# Designing a minibinder for a plasmid stabilization protein

How does a small protein hold on to a helical surface where leucines and alanines lie among charged side chains? Nonpolar groups gain from being covered, but charged groups must keep their water or find a partner. This is the problem posed by a plasmid stabilization protein from Candidatus Kaiserbacteria.

Target sequence, possibly a single domain: MHKIDKFLAKLDPERRAKVLAVLLQIRAGDFQGLNLKKLKTAGPLYRVRVGKCRIIFEMDTSGIRLTDIDFRNDNTYKGY

Starting binder, 88 residues: MEESRRREEEEARRRLEELYDEFERAFISWALSYQEEGSEEARRKAIEYYRRMKEAAKELGSTEYKKRFERYSKVFKTKLSKLFRKAQ

Here is the predicted structure of the unmutated complex.
């Protein structure tokens, strides 16, 4: 919780509001309009992108659990 | 005399700006607590501080604070009840 608070506090107000609303939308199980992607991992991990932010969460029959929020492009550069 | 009134107006505005910032931080904190826990308390508090931000921005009246609050209202205005669903 405190880590996510600090993360959001560093965002400009417009991006902060958008990310917060998306977090709440994910908790509600509402993915309408979201850039949702299932990650190729052993677990039930998903990613939603909001501009330059990405939200990683688990989703299965047990529910939805937020795992991480990250600023970076997940493919920032491999080359060169 | 004019200096005293001017000082009082500046202090009142500074205080109201501080209140907006406090309400904004509280809204974000309670909304995140709700996102994580889903408690009825976090739900009520988040909605309460959203309302307080709205009222403070309205009372400030400046273009700056109206725009700051609009960034939240753009995404929460008609979705507030859907995004903060009441516990069953």
């Amino acid at each position: 919780m405190h880590k996510i608070d600090k993360f959001l506090a560093k965002l400009d107000p417009e991006r902060r509001a958008k990310v917060l609303a998306v977090l709440l939308q994910i908790r509600a199980g509402d993915f309408q309009g979201l850039n949702l992607k299932k990650l190729k991992t052993a677990g039930p991990l998903y990613r939603v992108r909001v501009g330059k932010c990405r939200i990683i969460f688990e989703m299965d029959t047990s529910g939805i659990r937020l795992t991480d929020i990250d600023f970076r492009n997940d493919n920032t550069y491999k080359g060169y | 005399m004019e200096e005293s009134r001017r000082r009082e107006e500046e202090e009142a505005r500074r205080r109201l700006e501080e209140l907006y910032d406090e309400f904004e931080r509280a809204f974000i904190s309670w909304a995140l607590s709700y996102q994580e826990e889903g408690s009825e308390e976090a739900r009520r508090k988040a909605i309460e501080y959203y309302r307080r931000m709205k009222e403070a921005a309205k009372e400030l009246g400046s273009t700056e604070y109206k725009k700051r609050f609009e960034r939240y209202s753009k995404v929460f205005k008609t979705k507030l009840s859907k995004l903060f669903r009441k516990a069953q």

All structures and binding effects here are computed rather than measured. Each step mutates the incumbent, the best design so far. Mutations always refer to the binder.

## Helices 1, 3 and 4 around the target's leucines

Step 1. Would V75N with F76L hurt the binder's predicted grip?

Result: Yes, it would weaken it. In helix 3, V75 touches target A17, K18 and A21, while F76 covers target L20, A21 and L24. Lost nonpolar surface may be the cause, but the variant has no reliable pose.

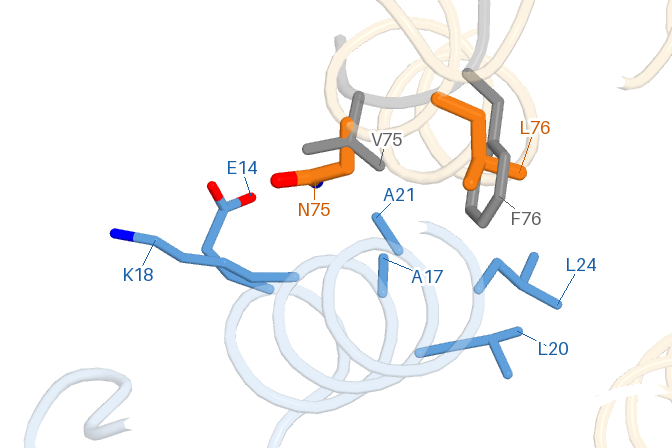
V75N and F76L near target A17, L20, A21 and L24, with old side chains gray, new ones orange and target residues blue. Here and below, any dashes link polar atoms that lie close in one sampled model; the text counts only contacts that most of the models share.

Step 2. Do Y34R, Q35M and L83V weaken predicted binding?

Result: Yes, severely. Y34 and Q35 in helix 1 and L83 in helix 4 all meet target L24. Arginine and a shorter valine may cover it poorly, though the new placement is uncertain.

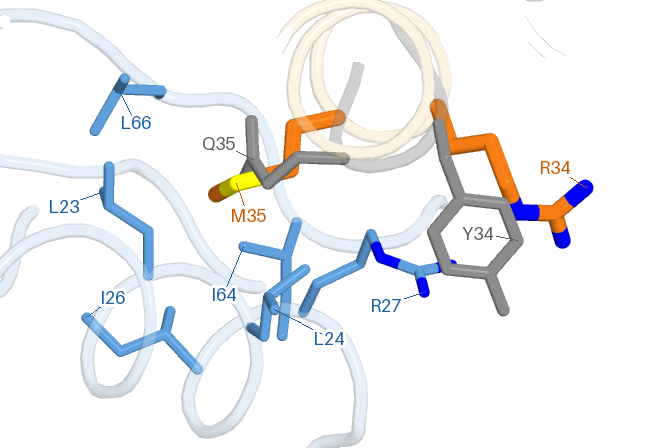
Q35M and Y34R near target L23, L24 and R27.

Step 3. If we introduce Y34L, E36M and E37D, does predicted binding go down?

Result: Yes, it drops sharply, with no dependable pose. In the incumbent, E36 touches target M1 and E37 grazes target R27. Losing the Y34 ring from target L24 is a suspect shared with step 2.

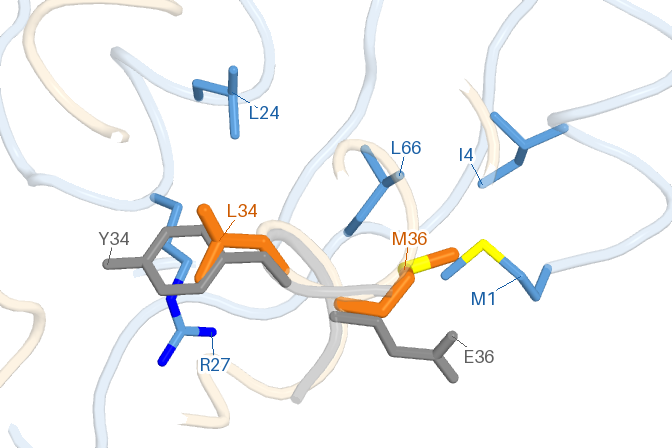
E36M and Y34L overlaid on the earlier pose, near target M1, L24 and R27.

Step 4. Are E37D, F76Y and F84Q likely to hurt the interaction?

Result: Yes, they likely do. F76 and helix 4's F84 both lie against target L24. Adding polar groups there may be costly, but the pose is too uncertain to tell.

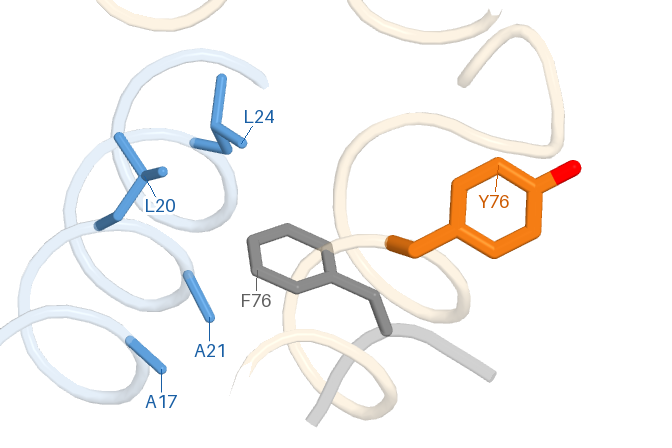
F76Y overlaid on the earlier pose, near target L20, A21 and L24.

Step 5. Would E36I, R71A and F76L loosen the modelled grip?

Result: No, it should hold about steady, and the starting design stays the incumbent. L76 keeps only target A21, while A71 still touches target P13 and E14. I36 trades target M1 for a backbone hydrogen bond to target R27, and binder R68 reaches target P13. Gains may offset losses.

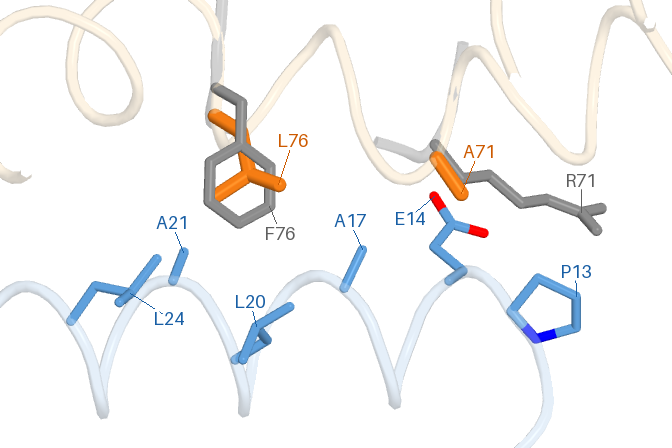
F76L and R71A near target P13, E14, L20 and A21.

## Helix 1 and its neighbors

Step 6. Do F27L, I28E and Q35E weaken computed binding?

Result: Yes, greatly. Binder F27 rests on target L20, I28 brushes it, and Q35 meets target L23 and L24. Carboxylates probably suit these leucines poorly, although no clear pose emerges.

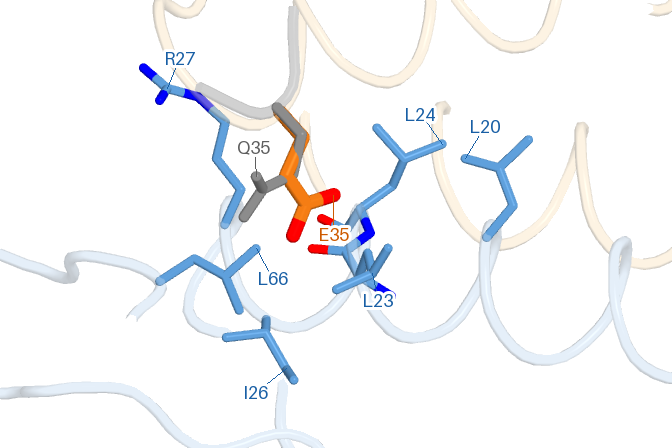
Q35E overlaid on the earlier pose, near target L23, L24 and R27.

Step 7. With E24H and L32V, does predicted binding go down?

Result: Yes, steeply, and the placement becomes unreliable. Binder E24 has no lasting contact in the incumbent, whereas L32 spans target M1, D5, L8 and L20. Valine may be too short for that job.

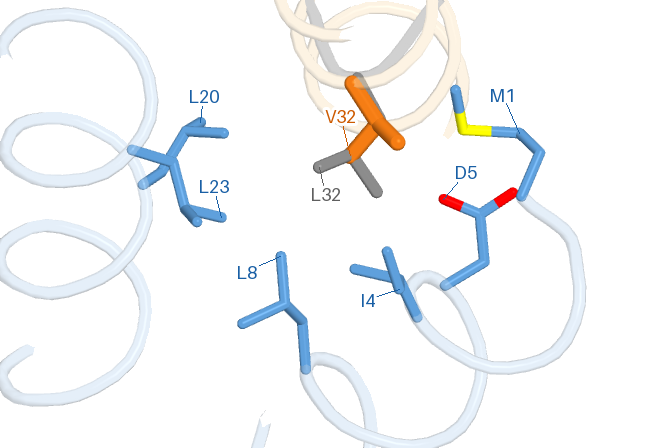
L32V overlaid on the earlier pose, near target M1, D5, L8 and L20.

Step 8. Should we expect Q35V, E36V and F69W to hurt the interaction?

Result: No, they should help, and this variant becomes the incumbent. V35 gives up Q35's backbone hydrogen bond to target R27 but keeps target L23 and L24 and adds L66. V36 only skims the target, and position 69 makes no lasting contact either way. A compact nonpolar group among leucines is a plausible cause, though not isolated.

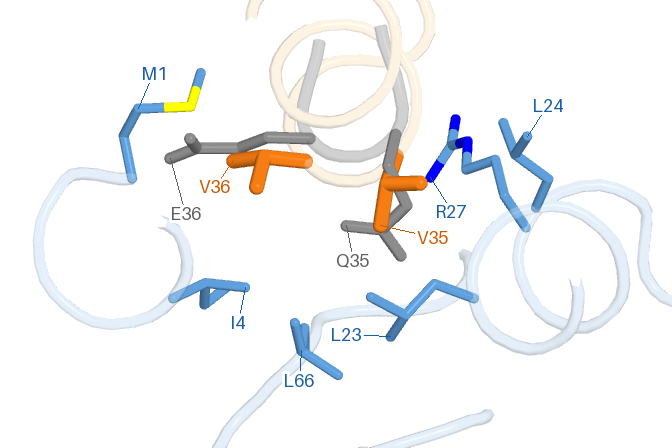
Q35V and E36V near target M1, L23, L24 and L66.

Step 9. Would A31F with K82Y hurt the predicted grip?

Result: Yes, it would weaken it. F31 adds target L24 to the alanine's L20 contact, and Y82 gains a hydrogen bond to target D30. However, binder F27 and L32 lose target L20, and Y34 loses target L24. The ring may crowd out its neighbors.

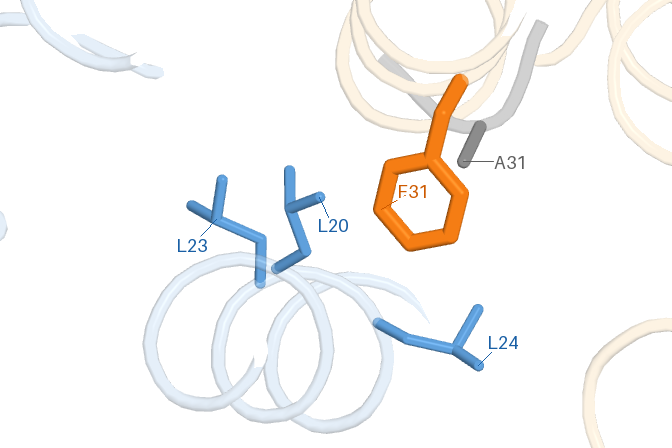
A31F near target L20, L23 and L24.

Step 10. Do I28V, A31R and L32M weaken modelled binding?

Result: Yes, drastically. All three positions lie at or near target L20. Replacing the small A31 with a long, charged arginine looks costly, but without a trustworthy pose this is inference.

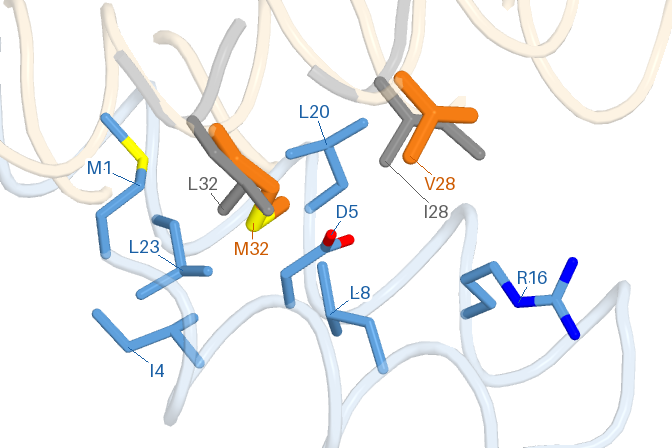
L32M and I28V overlaid on the earlier pose, near target L8, R16 and L20.

Step 11. If we introduce F27R, V35P and R71E, does predicted binding fall?

Result: Yes, a long way, leaving the pose unresolved. Arginine replaces a ring on target L20, proline may distort helix 1, and E71 swaps a salt bridge with target E14 for possible repulsion.

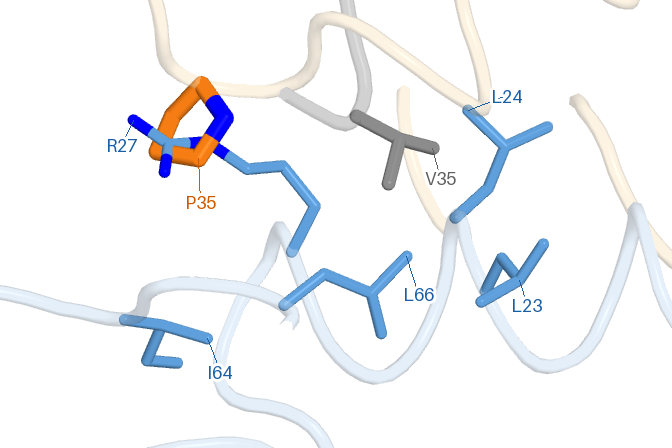
V35P overlaid on the earlier pose, near target L23, L24 and L66.

## Where helices 1 and 3 flank target L20

Step 12. Are V35I and F76T likely to hurt the interaction?

Result: Yes, they likely do. I35 exchanges target L66 for R27, including a backbone hydrogen bond. T76 loses all of F76's contacts with target L20, A21 and L24, probably because it is too short.

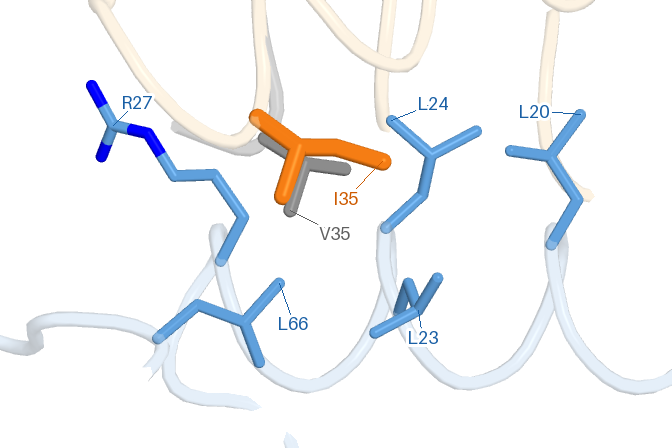
V35I near target L23, L24, R27 and L66.

Step 13. Would L32F with V75I loosen the computed grip?

Result: Yes, it would. F32 reaches target L66 but leaves L20, and binder Y34 loses target L24. I75 touches target A21 just as valine does, so the bulkier ring is the likelier cause.

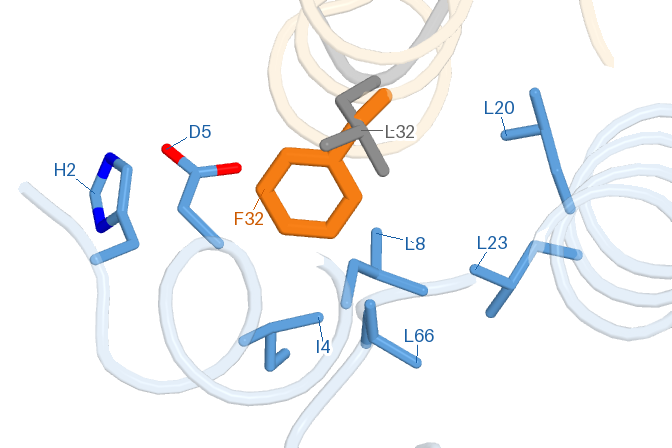
L32F near target I4, L8, L20 and L66.

Step 14. Do A31V, R68A and V75N weaken predicted binding?

Result: No, they strengthen it, giving a new incumbent. V31 adds target L24 to L20 without displacing binder L32 or Y34, although F27 leaves target L20 as I28 settles against it. N75 moves from target A21 to K18, and position 68 makes no lasting contact. Valine may fill space that phenylalanine overfills. V75N also appears in step 1, so its own effect is unclear.

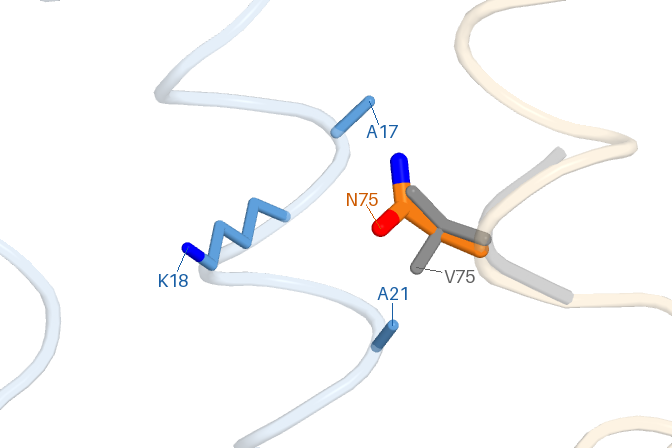
V75N near target A17, K18 and A21.

Step 15. With I28L, R71W and F76Y, does modelled binding go down?

Result: Yes, heavily. L28 adds target R16, but Y76 loses F76's hold on target L20, A21 and L24. W71 shifts from target P13 and E14 to A17 and K18, and the salt bridges from binder positions 71 and 74 to target E14 disappear. The larger rings may push helix 3 out of place.

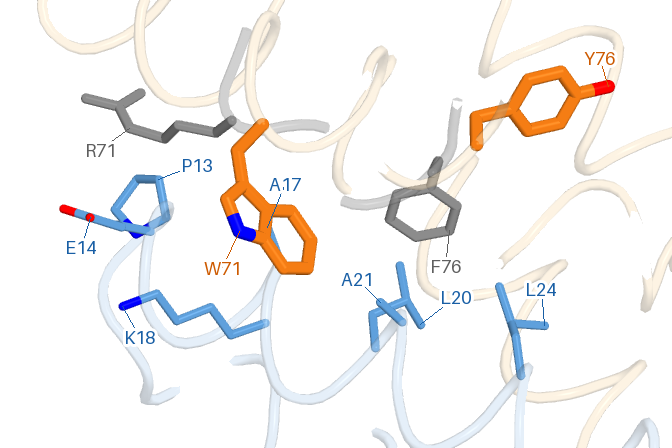
R71W and F76Y near target E14, A17, L20 and L24.

## The surface around target D5 and L8

Step 16. Are L32E and L83Q likely to hurt the interaction?

Result: Yes, they likely do. E32 loses target I4 and L20 and brings its negative charge close to target D5. Q83 leaves target L24 and only grazes target A28. Repulsion and lost nonpolar contact probably both contribute.

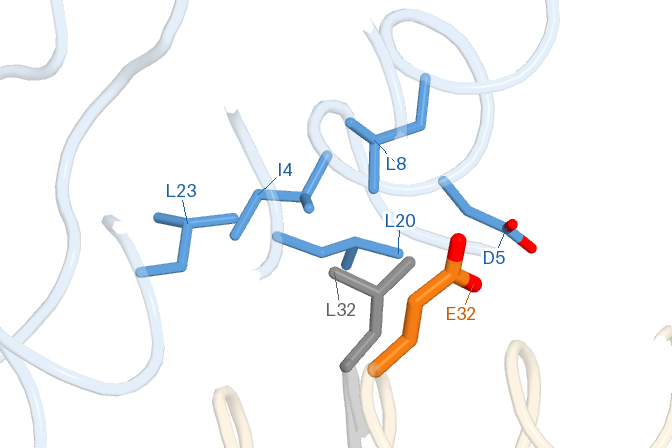
L32E near target I4, D5, L8 and L20.

Step 17. Would V31Y with V36L hurt the predicted grip?

Result: Yes, badly, with no convincing pose. V31 sits against target L20 and L24, while V36 only brushes target L66. As in step 9, a ring at position 31 may be too large.

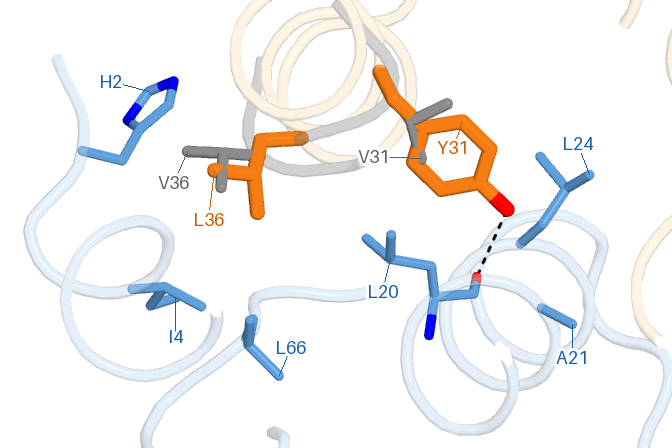
V31Y and V36L near target L20, L24 and L66.

Step 18. Do I28M and R71A weaken computed binding?

Result: No, they strengthen it, and the variant becomes the incumbent. Where I28 rests on target L20, the longer, flexible M28 also reaches target D5, L8, A9 and R16. Binder F27 and Y72 gain target L20 as L32 loses it. A71 still touches target E14, without the salt bridge. Methionine's reach is the likelier benefit, but the mutations come together.

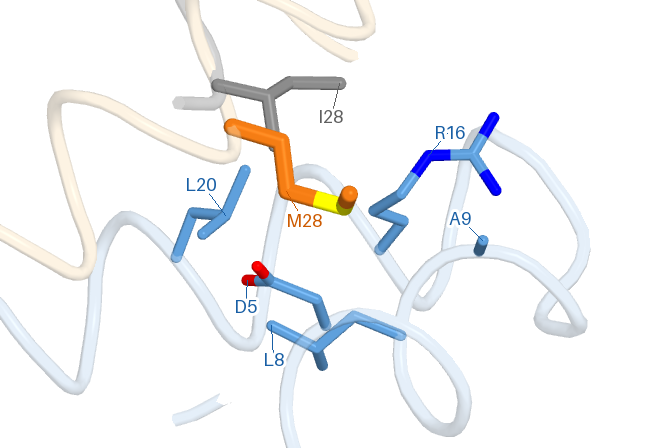
I28M near target D5, L8, A9, R16 and L20.

## What this target wants

The best design comes from step 18 and carries I28M, A31V, Q35V, E36V, R68A, F69W, R71A and V75N. Its modelled interface is confident, and it is predicted to bind far better than the start.

Final binder: MEESRRREEEEARRRLEELYDEFERAFMSWVLSYVVEGSEEARRKAIEYYRRMKEAAKELGSTEYKKAWEAYSKNFKTKLSKLFRKAQ

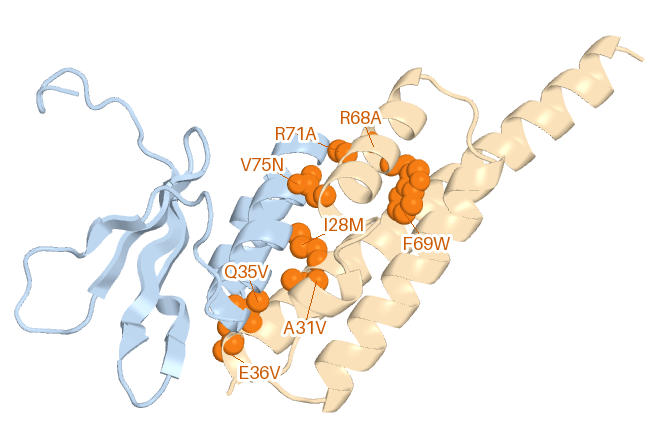
The final complex, with the target pale blue, the binder pale orange and changed side chains as orange spheres.

The predictions favor close nonpolar cover of target L20 and L24. On helix 1, that means flexible methionine at 28, compact valines at 31 and 35, and the original rings of F27 and Y34. Binder L32 covers the neighboring target I4 and L8. Across the patch, binder Y72, F76, L83 and F84 complete the cover, although leucine at 76 is tolerated in one combination.

Polar groups fit at the rim, where binder E24 forms a salt bridge with target R16 and N75 meets target K18. Position 71 can be as small as alanine.

The predictions argue against rings at 31 or 32, tyrosine or threonine at 76, proline at 35, charges against the leucines, and an acid beside target D5. Every step combines mutations, so these preferences for single positions remain inferences.